# Designing a minibinder for a GCN5-related N-acetyltransferase

The target was a GCN5-related N-acetyltransferase from Eubacteriales.

Target sequence: MITGYYISKDKSKLQMDMVKDLLKQTYWAADRPEETIIKSIQNSMCYGIFENNGTQVGFARIITDYATTYYLCDVIIDKKHRANGLGKALIEFVTNDVDLKNLRGLLLTKDAHGLYKQYGFEREREKFMQKPILL

Starting binder sequence: RRVNPLSPEAFRDDEYPIVASADELDAARRAAAEVDAEVVLPTGRTPEARAALDYARRAGLEVVGNVIRLRR

A model of the two together, with the target as the first chain:
């Protein structure tokens, strides 16, 4: 049986309309302007999940210096393709990436702590500080 | 655009099948070997994917969680 999906790190395969549609499904990036999305992709490592026919159904973005630290963000699986284990497969692929596996990993999550704990992330309660975006 | 994620060309293009069976793992191994690729492959979470992990261990591949490393 064919799996039906593959992961790619090639940013040229990202489908901008699909990335926008995926981000609209999130609570943190639904209104992100297209030029901001483009700039963020240009300056990050990116992962896409695709159906074998080439349709993009998932996305993840990594901000990193390749030397000390990475920040995992914008993790989203298209709602039509959830519950197939794609989110776990993507996170496992990311955390085992040779470019990242020996770096300090950081992320923010509203309700997926159990998922990321399975891949070695620990909930930090005291040292994190955030400067909110001013509107 | 992309027709077969289990072809050797896919591994040159940074395309990595999510492996859900031992048959798919075996095909991915052959495809990666054709282009001398060393890659990290995620597996699914089904009984078939567990069989792929078991196959990987018997074949001497490095397995970390649900990730299989293919070596040259």
């Amino acid at each position: 049986m064919i799996t039906g999906y593959y992961i790619s790190k090639d940013k040229s395969k990202l489908q901008m309309d699909m990335v926008k549609d995926l981000l609209k499904q999130t609570y943190w990036a639904a209104d992100r302007p297209e030029e901001t999305i483009i700039k963020s992709i240009q300056n990050s490592m990116c992962y896409g999940i695709f159906e074998n026919n080439g349709t993009q159904v998932g996305f993840a973005r990594i901000i990193t210096d390749y030397a000390t630290t990475y920040y995992l963000c914008d993790v989203i699986i298209d709602k039509k393709h959830r519950a197939n284990g794609l989110g776990k497969a993507l996170i496992e692929f990311v955390t085992n990436d040779v470019d990242l596996k020996n770096l300090r990993g950081l992320l923010l999550t509203k309700d997926a702590h159990g998922l990321y704990k399975q891949y070695g992330f620990e909930r930090e309660r005291e040292k994190f500080m955030q400067k909110p975006i001013l509107l | 655009r992309r027709v077969n994620p289990l072809s050797p060309e896919a591994f040159r293009d940074d395309e990595y099948p999510i492996v859900a069976s031992a048959d798919e793992l075996d095909a991915a191994r052959r495809a990666a070997a054709e282009v001398d690729a060393e890659v990290v492959l995620p597996t699914g979470r089904t009984p078939e994917a567990r069989a792929a992990l078991d196959y990987a261990r018997r074949a001497g591949l490095e397995v970390v969680g649900n990730v299989i490393r293919l070596r040259r």

All structures here were computed, and every gain or loss in binding was a prediction rather than a measurement.

## The binder's loops and third strand

The first trial changed E to P at position 15 and S to D at position 21, both in binder loops. E15 had rested against the target's Y6 and K13, forming a salt bridge with the lysine, while S21 had no lasting contact. The variant was predicted to bind far worse, with no reliable placement on the target. Proline may have distorted the backbone leading into the binder's first strand, though the two substitutions could not be separated.

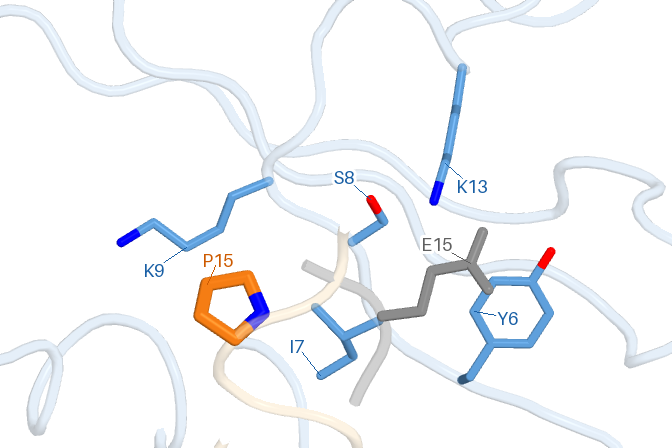
E to P at position 15, overlaid on the starting pose, with the old side chain gray, the new one orange and target residues including Y6 and K13 blue. The close-ups each come from a single predicted structure, whose polar contacts are dashed; the discussion ignores those that don't recur across predictions.

Next came D to N at position 14 and V to E at position 67. D14 had made a backbone hydrogen bond with the target's S8, and V67, on the third strand, had touched the target's E92 and N96. Computed binding went up, and this became the baseline. N14 only grazed the target, whereas E67 reached its F93, hydrogen-bonding to that residue's backbone and to N96. Those bonds may have outweighed the nearby negative charge of E92, but neither substitution was tested alone.

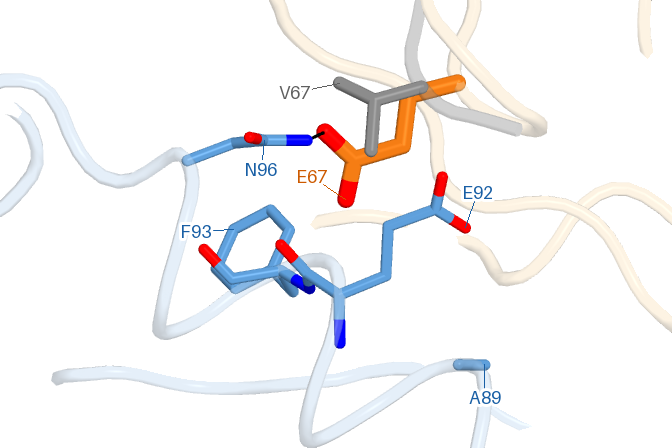
V to E at position 67, beside the target's E92, F93 and N96.

The third trial paired E to P at position 15 with R to F at position 45. E15 still met the target's Y6 and K13, while R45 lay against its G85 and K88 and formed a salt bridge with its E92. A much weaker binder was expected, and no trustworthy pose emerged. Phenylalanine could not supply that salt bridge, but the recurring proline was also a suspect.

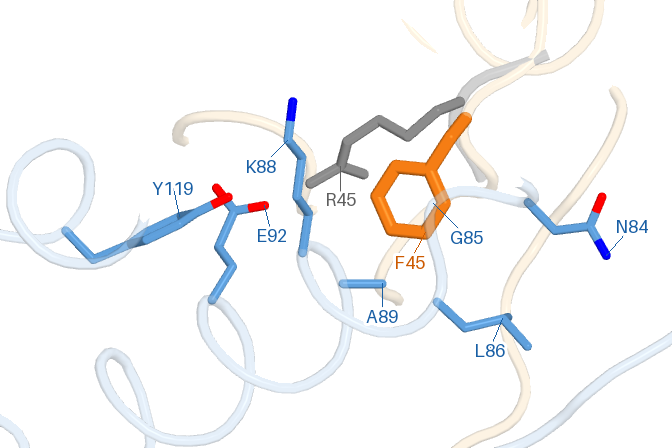
R to F at position 45, overlaid on the baseline pose near the target's G85, K88 and E92.

A lone substitution followed, P to F at position 5, where the binder's proline nestled against the target's Y6 and N52. Computed binding fell sharply, leaving the pose uncertain. The loop probably depended on proline's stiffness or compact shape.

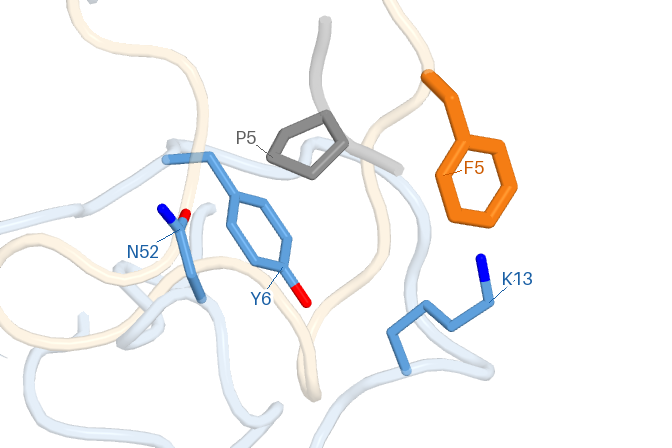
P to F at position 5, overlaid on the baseline pose near the target's Y6 and N52.

## Along the target helix bearing E92 and F93

The fifth trial changed N to A at position 66 and E to Q at position 67. N66 had leaned on the target's E92 and made a backbone hydrogen bond with it, while E67 bonded to the target's F93 and N96. The pair was predicted to bind worse. A66 kept the backbone bond but lost the packing, Q67 lost both hydrogen bonds, and the binder's R45 lost its salt bridge. Relieving the charge clash with E92 apparently did not repay those losses.

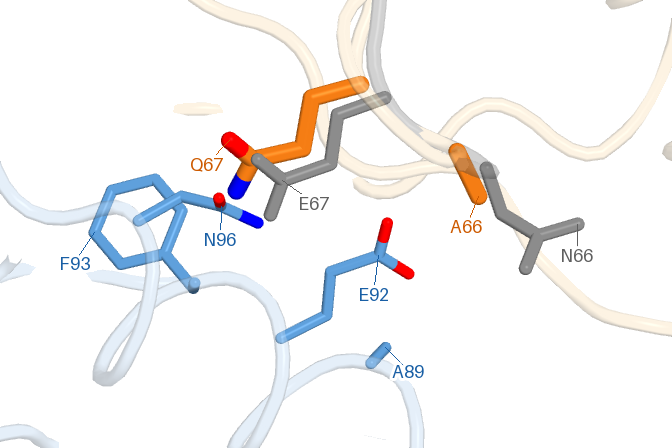
N to A at position 66 and E to Q at position 67, facing the target's E92, F93 and N96.

On the binder's second strand, the next substitution was P to K at position 42. The proline had sat against the target's I7 and F93. Computed binding dropped steeply, and the variant could not be placed with confidence. A long, charged side chain was probably a poor match for this greasy patch.

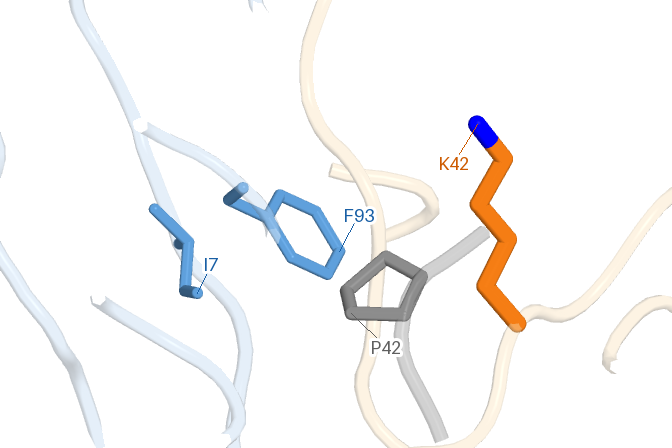
P to K at position 42, near the target's I7 and F93.

The seventh trial combined G to L at position 65 with E to I at position 67. G65, in a loop, had only brushed the target's E92, next to the hydrogen bonds made by E67. This design was expected to be far weaker and had no dependable pose. Isoleucine could not make those side-chain bonds, and leucine may have strained a turn suited to glycine.

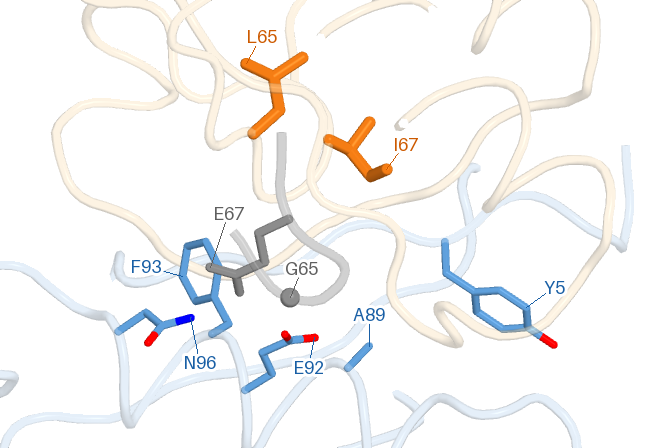
G to L at position 65 and E to I at position 67, overlaid on the baseline pose near the target's E92, F93 and N96.

## The target's Y5 to K13 stretch and the neighboring helix

The eighth trial changed N to W at position 14 and I to F at position 18. N14 had skimmed the target's I7, S8 and K9. I18, on the first strand, paired backbones with the target's Y5 and packed against Y5 and I7. The prediction was for much worse binding, without a credible pose. Either larger ring might have crowded the paired strands.

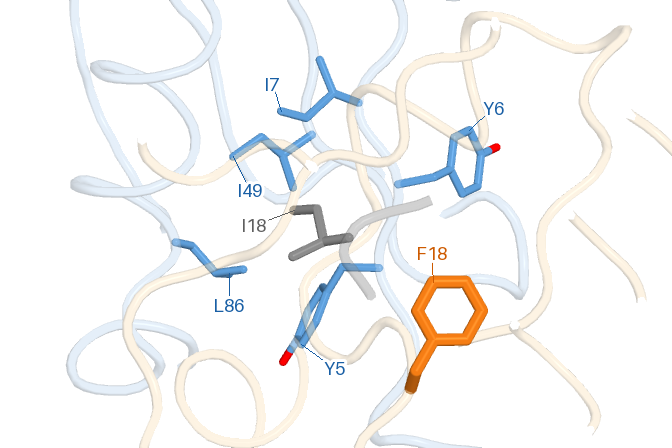
I to F at position 18, overlaid on the baseline pose near the target's Y5 and I7.

Then came D to R at position 13 and N to T at position 66. D13, in the first helix, had no persistent contact, while N66 rested on the target's E92. Computed binding went down. T66 added a hydrogen bond to E92 but lost the packing. R13 made a backbone hydrogen bond with the target's K13 but brought two positive charges together. Repulsion or looser packing could have explained the decline.

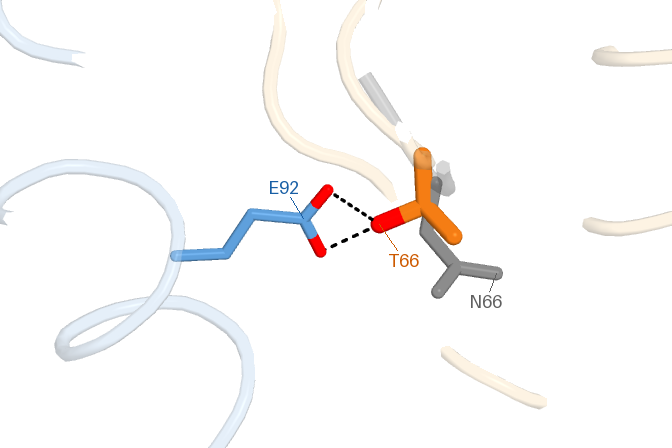
N to T at position 66, beside the target's E92.

The tenth trial changed N to K at position 14 and V to I at position 40. N14 had been at the fringe of the interface, and V40, on the second strand, touched the target's F93. The variant was predicted to bind better and became the baseline. K14 merely grazed the target's I7, and I40 stayed on F93. Elsewhere, the binder's D13 gained a salt bridge with the target's K13, and its I18 reached the target's A89. Isoleucine's extra carbon may have tightened the fit, though the credit belonged to the pair.

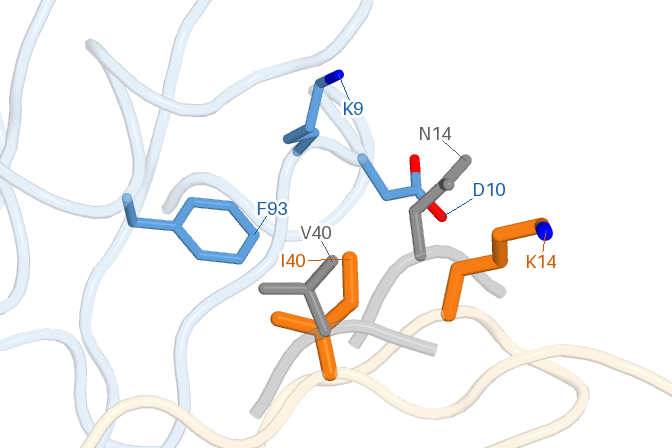
N to K at position 14 and V to I at position 40, with the target's K9, D10 and F93.

The next trial made one substitution, E to V at position 15, replacing the glutamate that touched the target's Y6 and paired with its K13. A stronger binder was expected, and the baseline moved again. V15 kept the Y6 contact without the salt bridge. Valine favors extended backbones and may have steadied the adjoining strand. In hindsight, the earlier prolines had more likely hurt through backbone shape than through lost charge.

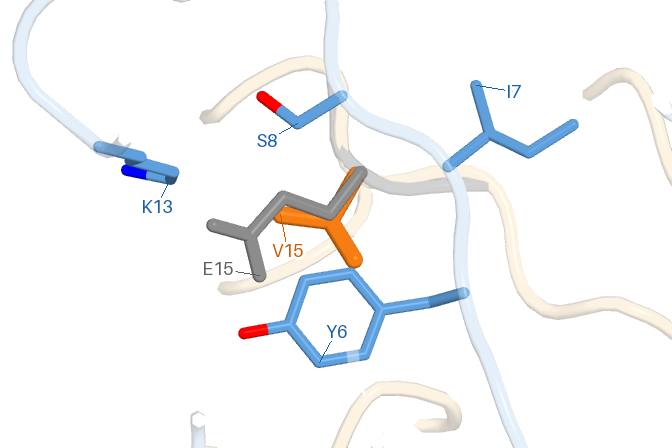
E to V at position 15, near the target's Y6 and K13.

## Either side of the target's F93

The twelfth trial changed Y to N at position 16 and E to T at position 24. Y16, on the first strand, paired backbones with the target's I7 and packed against I7 and F93. E24, in the second helix, scarcely reached the target's I2 and T3. Computed binding plunged, and no convincing pose remained. Losing the ring seemed the likelier cause, given how little E24 touched.

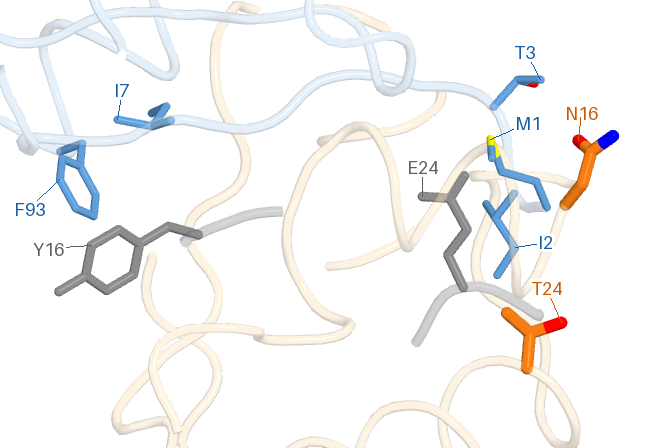
Y to N at position 16 and E to T at position 24, overlaid on the baseline pose near the target's I2, T3, I7 and F93.

Another pairing changed Y to Q at position 16 and E to F at position 67, two residues that both touched the target's F93. The design was predicted to bind far worse, with its position on the target unresolved. It gave up both the tyrosine ring and the glutamate's hydrogen bonds, so either loss could have been responsible.

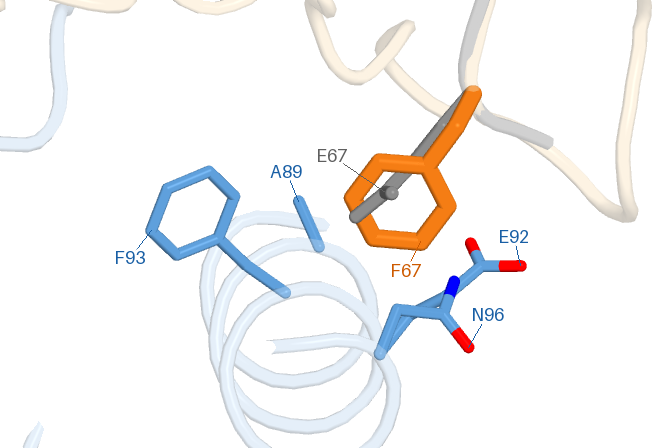
E to F at position 67, overlaid on the baseline pose near the target's E92, F93 and N96.

The fourteenth trial changed only G to N at position 65, where glycine lightly touched the target's E92. A much weaker binder was expected. N65 gained a hydrogen bond to the target's N96, but the binder's N66 lost its backbone bond to E92, and its I18 lost contact with the target's A89. The loop probably needed glycine's flexibility or small size to seat its neighbors.

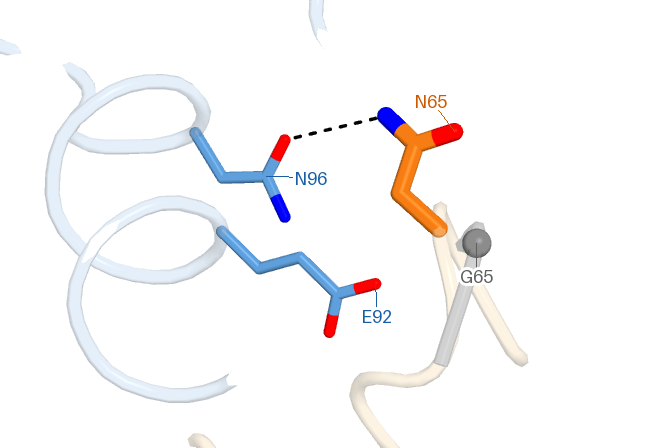
G to N at position 65, near the target's E92 and N96.

Next were Y to P at position 16 and E to V at position 67, replacing the ring on the target's I7 and F93 and the hydrogen-bond partner of its N96. Computed binding fell a long way, with no reliable pose. Valine had been tolerated in the starting design, so suspicion fell mainly on proline, which lacks both an aromatic ring and the backbone NH used in strand pairing.

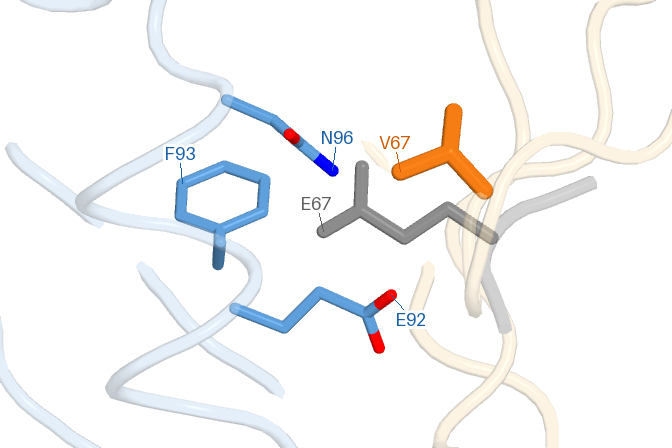
E to V at position 67, overlaid on the baseline pose near the target's E92, F93 and N96.

The sixteenth trial changed Y to I at position 16 alone, again at the target's I7 and F93. It was predicted to bind far worse. I16 kept the backbone pairing and the F93 contact but no longer packed on I7, and the binder's N66 and E67 lost contacts too. Being hydrophobic was apparently not enough without tyrosine's breadth.

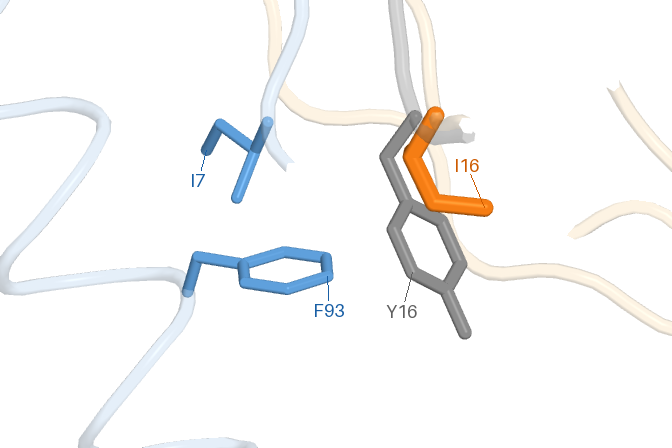
Y to I at position 16, beside the target's I7 and F93.

## What the target wants from a binder

The best design came from the eleventh trial and carried K14, V15, I40 and E67. It was predicted to bind far better than the start, with a confidently modelled interface.

Final binder sequence: RRVNPLSPEAFRDKVYPIVASADELDAARRAAAEVDAEVILPTGRTPEARAALDYARRAGLEVVGNEIRLRR

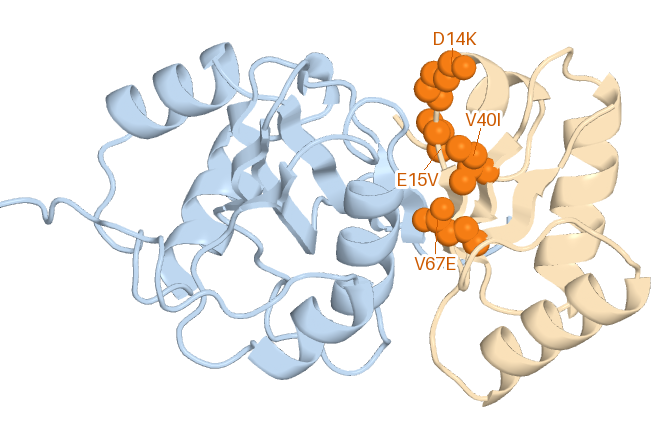
The final complex, with the target pale blue, the binder pale orange and side chains that differ from the start as orange spheres.

The predictions favored a binder strand paired with the target's Y5 and I7, with hydrophobic side chains covering its I7 and F93. That meant a broad ring at binder position 16 and compact nonpolar residues at I18, I40 and P42. The binder's P5 and V15 covered the target's Y6.

Polar contacts bordered this patch. The binder's D13 and R45 formed salt bridges with the target's K13 and E92, respectively, while its N66 bonded to E92 and its E67 to N96 and the F93 backbone. These preferences were less certain, since they came from paired substitutions.

The clearest things to avoid were bulk at binder position 5, a long charged side chain at 42, and losing Y16 or G65. Proline at 15 or 16 also fared badly in the predictions, though always alongside another substitution.